# Minibinder design against a molybdopterin-dependent oxidoreductase

Target, molybdopterin-dependent oxidoreductase: MTDLETHEVPASVSTDDWRLQITGAVERPRQYTEGEIRESRLETFTQDFECVEGWVATGLDWKGVRVGTLLDEADPVDEGYGLVRSMDEGYACSFRLDRLRDAVVALEVDGEALPVEHGGPARLVPTDDGRDCWESVKWVTEIQISEEEPTKDDTASDIALSRID

Starting binder: SKRMLLKALMLMVKVARRKGYDFNDDEDAERVFEEAAKHKGEAARFVANLSPEERKKTLALLRQLAKDPHFNALLRHQ

The predicted pose of the binder on its target:
Amino acid sequence: MTDLETHEVPASVSTDDWRLQITGAVERPRQYTEGEIRESRLETFTQDFECVEGWVATGLDWKGVRVGTLLDEADPVDEGYGLVRSMDEGYACSFRLDRLRDAVVALEVDGEALPVEHGGPARLVPTDDGRDCWESVKWVTEIQISEEEPTKDDTASDIALSRID
Amino acid sequence: SKRMLLKALMLMVKVARRKGYDFNDDEDAERVFEEAAKHKGEAARFVANLSPEERKKTLALLRQLAKDPHFNALLRHQ
């Protein structure tokens, strides 16, 4: 009886022809297929996943490419932000560039391909302490780099927070 | 904080959906608060410590946010 809550998979999510784009304030925009990412140097990190219900999935082994590795190929601005977008239309999270470089585009969890209900084919997973549970971006498809902080209308969490006012 | 209230609202929507509670019904709404407060973690403790006035405001937000597509997307990504 673990955290097995069913999270709906939006109709906009498709596992066919998945691509990850690096766009925006970069010298060399990039587009990667799953195969191209798997050919890069993949890293594994072990991290707990805590949900709002207080349950912790302990010792999850995420395997994927460090975002900084992909960004180095794209040659981004020195300082700035990344807006990480999902196939889940309208869903995006904003990250400071230094924080984003340490995140992983995970293709596997615990030695298995990431199931679609948990973000397959790829999920962006921050590696820092203090992250919010929603900052793990399922079905990631674009990392858009900018010099200026994305506006509060660009991320789902800021839009939701605006409703609380 | 607003961030903690957002987490509490996420917890309450998850509880309501799992249990089949309709938080537009006053008895079910009470059950949502009671069940959410039984969970572990900071969001549950936040719910448990709400005053009667805060519960009323929280319920109004819950009814509004449960329909909000951006809020529902947060639930999908957690």
């Amino acid at each position: 009886m673990t955290d097995l809550e069913t999270h709906e998979v939006p109709a906009s999510v498709s596992t066919d022809d998945w691509r990850l784009q690096i766009t925006g304030a970069v010298e060399r925009p990039r587009q990667y297929t799953e195969g191209e990412i798997r050919e890069s140097r993949l890293e594994t990190f072990t991290q707990d996943f805590e949900c709002v219900e207080g349950w912790v999935a302990t010792g999850l082994d995420w395997k994927g490419v460090r975002v900084g590795t992909l960004l180095d190929e794209a040659d981004p601005v020195d300082e700035g932000y990344g807006l990480v977008r999902s196939m889940d239309e309208g869903y995006a999270c904003s990250f400071r560039l230094d924080r984003l470089r340490d995140a992983v585009v995970a293709l596997e969890v615990d030695g298995e391909a990431l199931p679609v209900e948990h973000g397959g084919p790829a999920r962006l997973v921050p590696t820092d302490d203090g992250r919010d549970c929603w900052e793990s971006v399922k079905w990631v498809t674009e990392i858009q780099i900018s010099e200026e902080e994305p506006t509060k209308d660009d991320t789902a969490s800021d839009i939701a927070l605006s409703r609380i006012d | 904080s607003k961030r903690m209230l957002l987490k509490a609202l996420m917890l309450m929507v998850k509880v309501a959906r799992r249990k089949g509670y309709d938080f537009n019904d006053d008895e079910d709404a009470e059950r949502v608060f009671e069940e959410a407060a039984k969970h572990k973690g900071e969001a549950a403790r936040f719910v448990a410590n709400l005053s009667p006035e805060e519960r009323k405001k929280t319920l109004a937000l819950l009814r509004q946010l449960a329909k909000d597509p951006h809020f529902n997307a947060l639930l999908r990504h957690q």

All structures and binding outcomes here were computed, and none was measured.

## The binder's helices and connecting loop

Step 1 combined L9I, L61N and H70Y, and predicted binding improved over the starting design. In helix 5, Tyr70 kept histidine's contacts with target Ala156 and Ile159 and also reached Gly90. In helix 4, Asn61 still lay against target Ile164 while adding a hydrogen bond, impossible for leucine, to the Asp165 backbone. Ile9 in helix 1 largely withdrew from Ile164. No substitution could be credited alone, and all three were carried into the template, the best design so far.

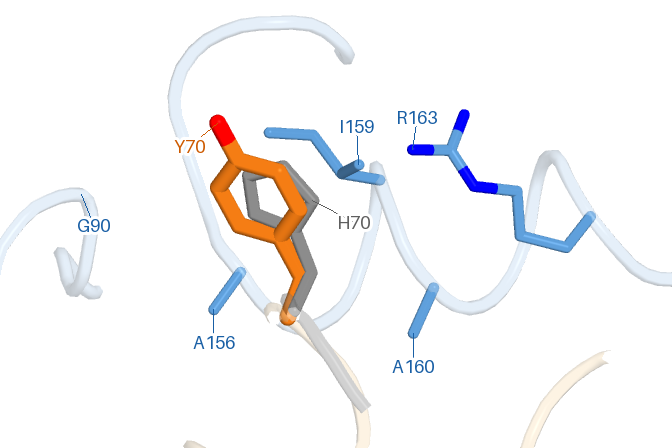
H70Y with target Gly90, Ala156 and Ile159, showing the old side chain in gray, the new in orange and the target in blue. Dashes in these pictures mark polar contacts in a single prediction; the description keeps to bonds found in a majority of the models.

Following K40R in step 2, the binder was expected to hold about as tightly as the template, which was retained. Either positive side chain at this loop position only grazed target Glu53 and Gly54.

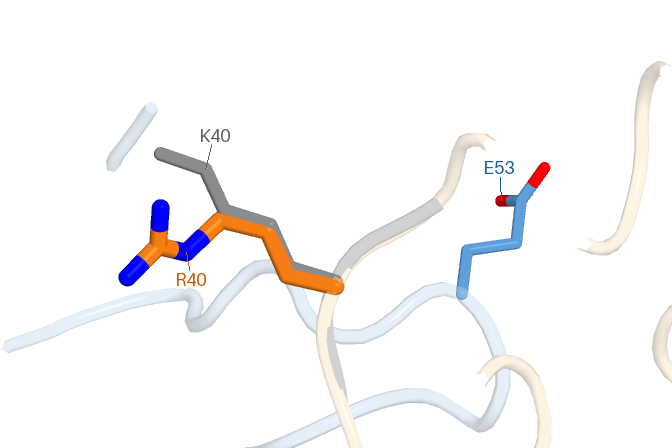
K40R with target Glu53.

## Helix 5 and neighbouring contacts

Step 3, H77Q, came out roughly equivalent in predicted binding and was not adopted. Glutamine replaced histidine's hydrogen bond to target Asp88 with one to Ser86, and exchanged packing on Asp88, Val137 and Trp139 for Trp134. Hydrogen bonds with target Arg123 and Lys138 persisted, suggesting an even trade between polar side chains.

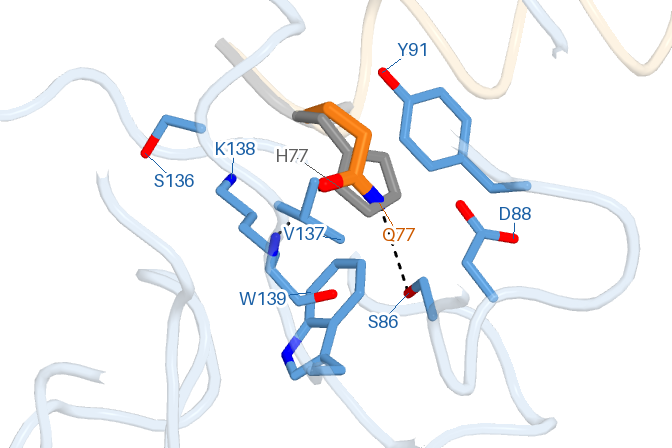
H77Q with target Ser86, Asp88, Tyr91 and Lys138.

In step 4, A73L, L74A and H77K sharply reduced predicted binding and were discarded. The variant could not be placed reliably on the target, so its contacts were unknown. In the template, all three positions touched target Tyr91, and Leu74 also met Trp134, Ala156 and Ser157. Shrinking that leucine may have removed an anchor, though its effect was not isolated.

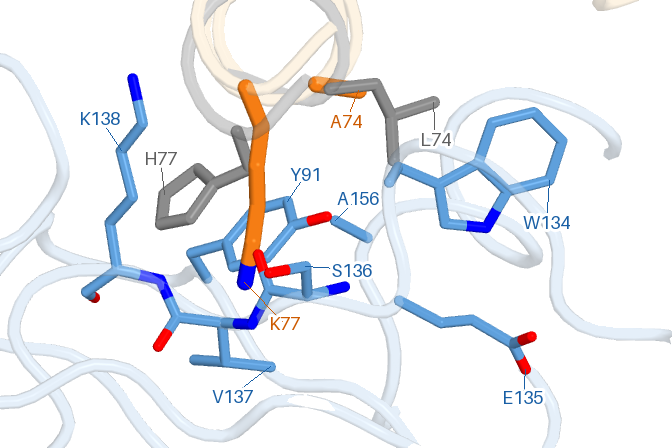
H77K and L74A, laid onto the earlier pose, with target Tyr91, Trp134 and Lys138.

Step 5 turned to H39K, which made little difference to predicted binding and was left out. The loop histidine had rested against target Glu53, whereas lysine hardly reached it despite the complementary charge.

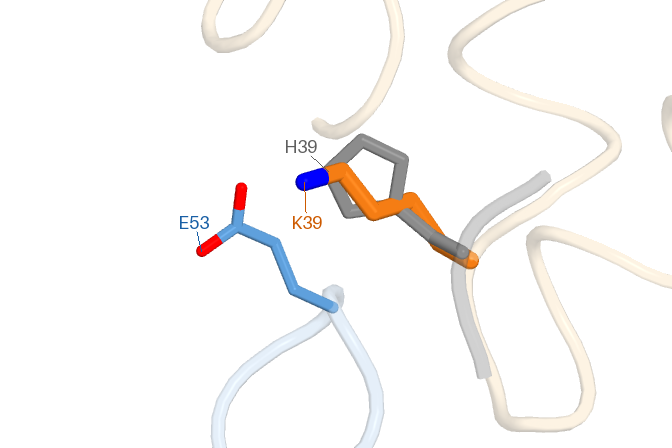
H39K with target Glu53.

Step 6 assessed H39K, P69K, L75I and H77Q together, and computed binding was stronger than the template's. Lys39 and Gln77 behaved as they had singly. In helix 5, Lys69 brushed target Glu89 where proline had made no lasting contact, and Ile75 lost leucine's backbone hydrogen bond to target His7. Since H39K and H77Q had each been neutral, the gain presumably came from the other two or from the combination, although the contacts did not explain it. All four entered the template.

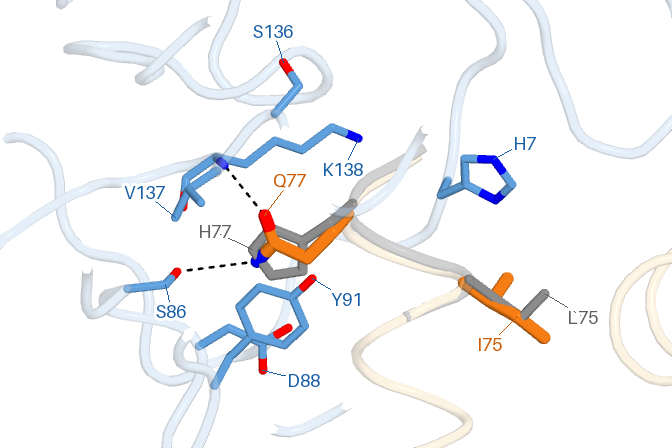
H77Q and L75I with target His7, Ser86 and Tyr91.

With L65Y, A73E and Q77M in step 7, predicted binding deteriorated greatly, and the template stood. Tyr65 in helix 4 lost leucine's contact with target Ala160. Glu73 brought a negative charge close to target Asp88, a likely repulsion that alanine had avoided. Met77 packed more widely than glutamine but gave up the hydrogen bonds to target Ser86 and Lys138. Any of these could have contributed.

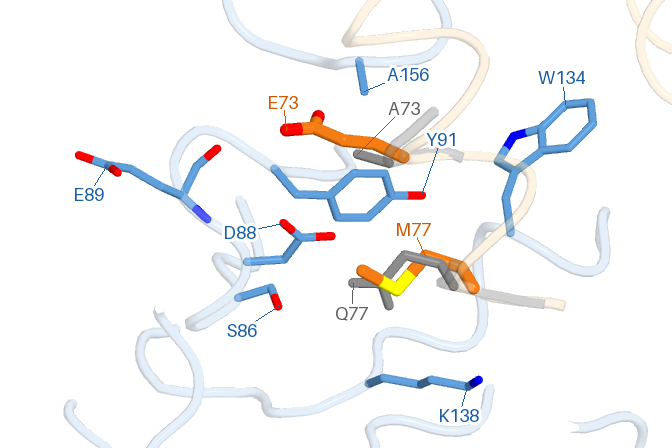
Q77M and A73E with target Ser86, Asp88, Tyr91 and Lys138.

Following L6V, Y70R, L74F and Q78M in step 8, the binder was expected to hold far less tightly, so none was kept. Val6 in helix 1 added contact with target Ala160, while Arg70 lost Ala156. Phe74 met the same residues as leucine, but with a bulkier, rigid ring. The terminal Met78 gained target Val52 and Trp134 but lost a backbone hydrogen bond to Arg123. The loss could not be assigned to a single change.

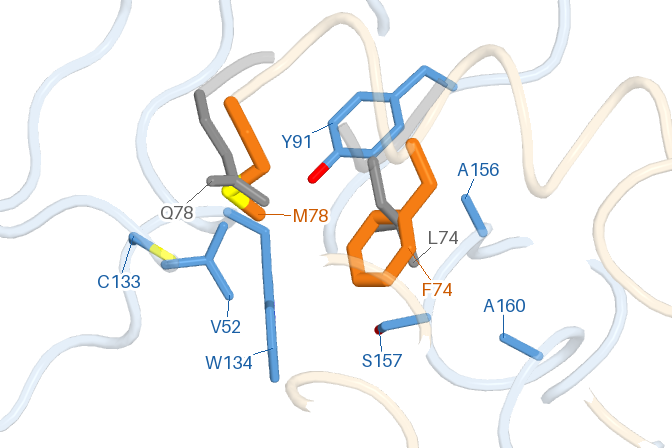
L74F and Q78M with target Val52, Tyr91, Cys133 and Trp134.

## Helix 2 and the helix 4–5 face

Step 9, K38G, scored as essentially equivalent in predicted binding and was set aside. Neither residue at this helix 2 position made lasting contact with the target, which probably explained the tolerance.

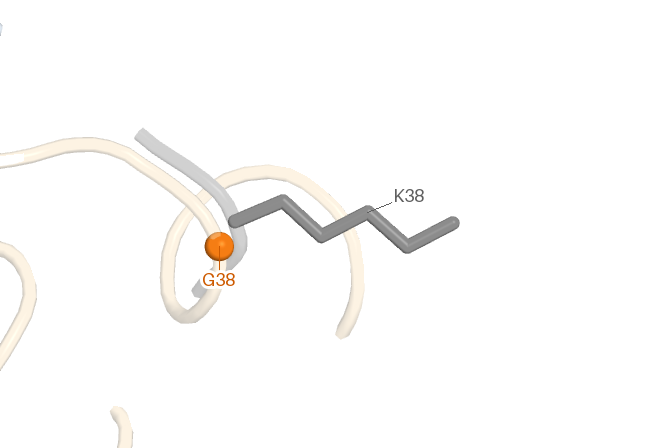
K38G, with no target residue near enough to draw.

In step 10, N61L, D68V and L74V lowered predicted binding steeply and were dropped. Leu61 gave up the hydrogen bond to the target's Asp165 backbone, and Val68, in the loop before helix 5, could not maintain aspartate's salt bridge with target Arg163. Val74 kept leucine's partners, though its shorter side chain may have filled the space less well. These possible costs were not separated.

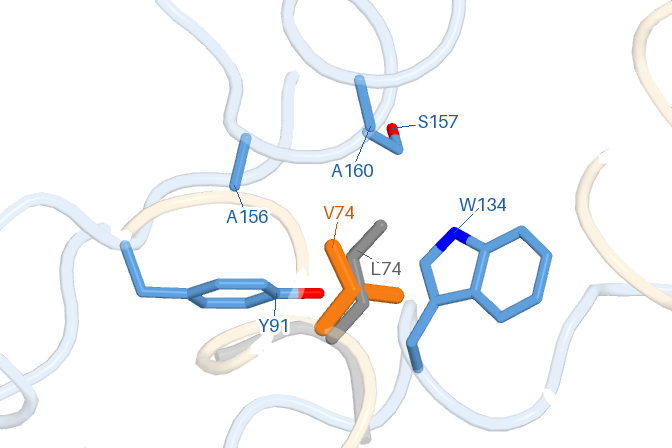
L74V with target Tyr91, Trp134, Ala156 and Ser157.

Step 11 brought in K40N, Q64N, Y70K and F71V, which hurt predicted binding and were not retained. Asn40 gained a backbone hydrogen bond with target Gly54. Lys70 bonded to the target's Gly90 backbone and still touched Ala156 and Ile159, but without an aromatic ring. Positions 64 and 71 remained marginal to the interface. Removing two rings may have weakened packing, though the contacts gave no clear cause.

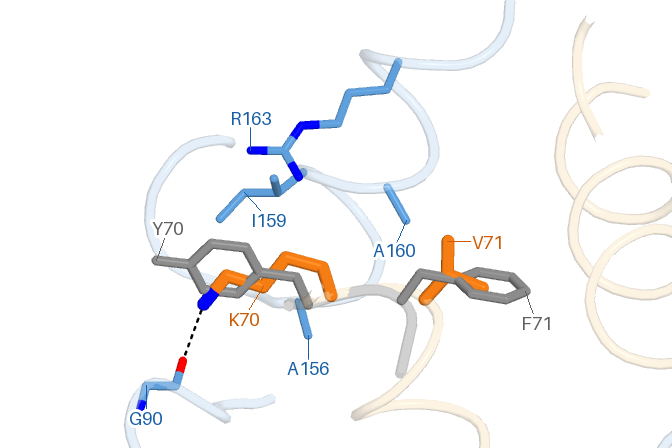
Y70K and F71V with target Gly90, Ala156, Ile159 and Ala160.

Step 12 assessed L74F alone, and its computed binding was much weaker than the template's, so Leu74 stayed. Phenylalanine touched the same target residues, but its binder neighbours suffered: Leu65 lost target Ala160, Tyr70 lost Ala156 and Gln77 lost Trp134. The ring seemed too bulky for this site, and could have accounted for much of the decline in step 8.

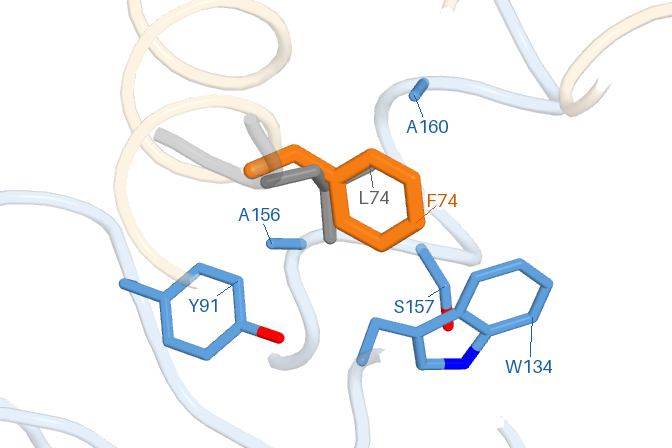
L74F with target Tyr91, Trp134, Ala156 and Ala160.

## Helix 1 and the target's C-terminal segment

With R3M in step 13, predicted binding improved, and the substitution joined the template. Arg3 in helix 1 had formed a salt bridge with target Asp132, whereas methionine settled against Trp134. Covering that aromatic surface was plausibly worth more than an ion pair competing with water.

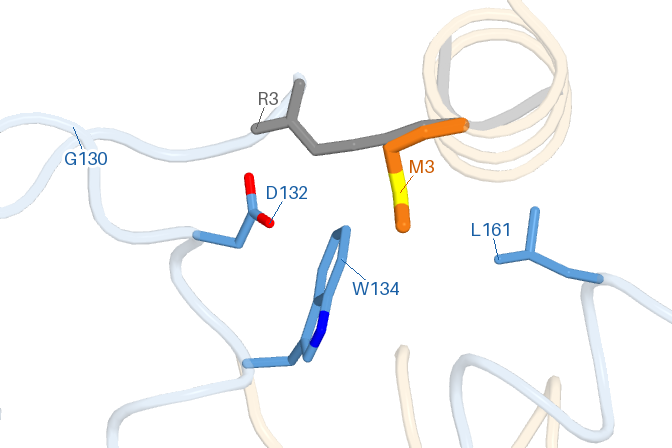
R3M with target Asp132 and Trp134.

Following L65Y alone in step 14, the binder was expected to hold much less tightly, and leucine was retained. Tyrosine hydrogen-bonded to the backbone of target Arg163 and Ile164 but lost Ala160, while binder Asn61 stopped packing against Ile164. As step 7 had hinted, new hydrogen bonds apparently could not make up for a poorer nonpolar fit here.

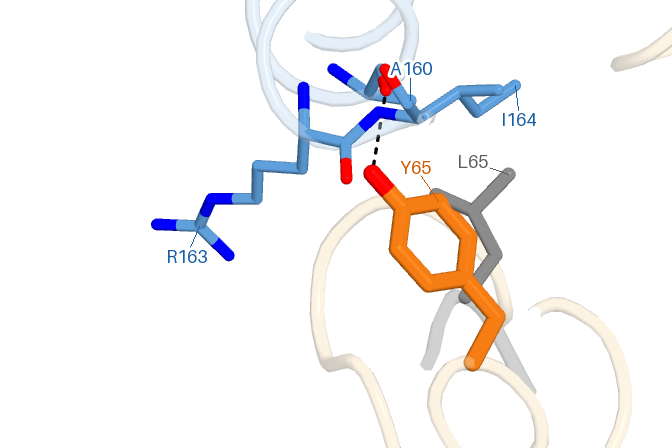
L65Y with target Ala160, Arg163 and Ile164.

Step 15, combining K57N, N61M, Q64Y and Q78Y, came out far worse in predicted binding and was rejected. In helix 4, Lys57 and Asn61 had both hydrogen-bonded to the target's Asp165 backbone, and neither replacement did. Tyr64 gained packing on target Arg163. Tyr78 spread over target Cys51, Val52 and Trp134 but lost the backbone bond to Arg123. Taken together, the added packing seemed a poor exchange for the polar contacts.

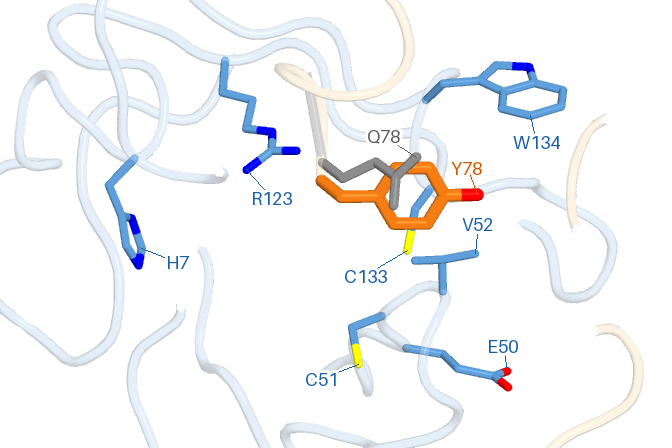
Q78Y with target Cys51, Val52, Arg123 and Trp134.

In step 16, M3F, L5Q, V15A and L74P greatly reduced predicted binding and were not kept. The binder adopted a different pose, with Pro74 against target Phe49, Trp62, Val109 and His118. In helix 1, Phe3 met target Leu161 instead of Trp134, Gln5 stayed on Ile164, and Ala15 lost a faint contact with Glu53. Proline lacks the backbone NH that a helix needs and may have disrupted helix 5, but it was not tested alone.

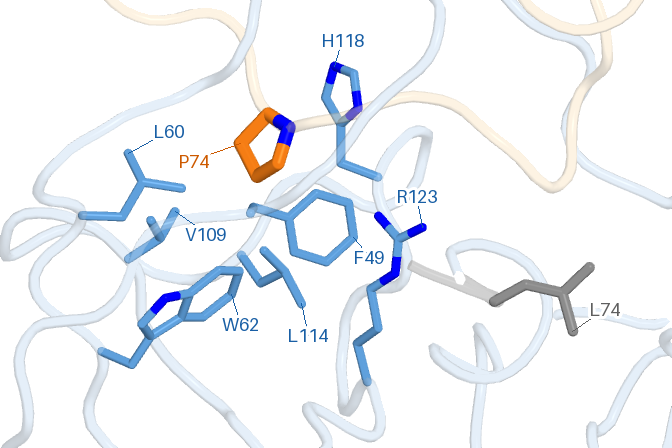
L74P, with the old binder laid onto the new pose, near target Phe49, Trp62, Val109 and His118.

## What the target wants from a binder

The best design came from step 13 and carried R3M, L9I, H39K, L61N, P69K, H70Y, L75I and H77Q. Its predicted binding was far stronger than the starting design's, with a confidently modelled interface.

Final binder: SKMMLLKAIMLMVKVARRKGYDFNDDEDAERVFEEAAKKKGEAARFVANLSPEERKKTLANLRQLAKDKYFNALIRQQ

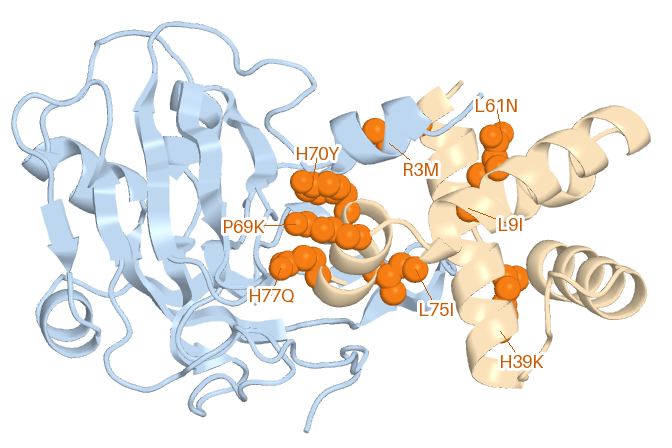
The final complex, with the target in pale blue, the binder in pale orange and the substituted side chains as orange spheres.

The predictions favored well-fitted nonpolar side chains on the binder: Leu74 against target Tyr91 and Trp134, Leu65 against Ala160 and Ile164, and Met3 on Trp134. Single substitutions supported each of these. Binder position 77 accepted histidine or glutamine, both hydrogen bonders, while positions 38 to 40 tolerated the changes tried singly.

Less certainly, because the evidence came from combined substitutions, the predictions favored aromatic Tyr70 on target Ala156 and Ile159, the donors Lys57 and Asn61 at the Asp165 backbone, and acidic Asp68 beside Arg163.

They most clearly disfavored aromatic bulk at binder positions 65 and 74. Smaller residues or proline at 74, and a negative charge at 73 near target Asp88, also appeared only in variants predicted to bind much more weakly.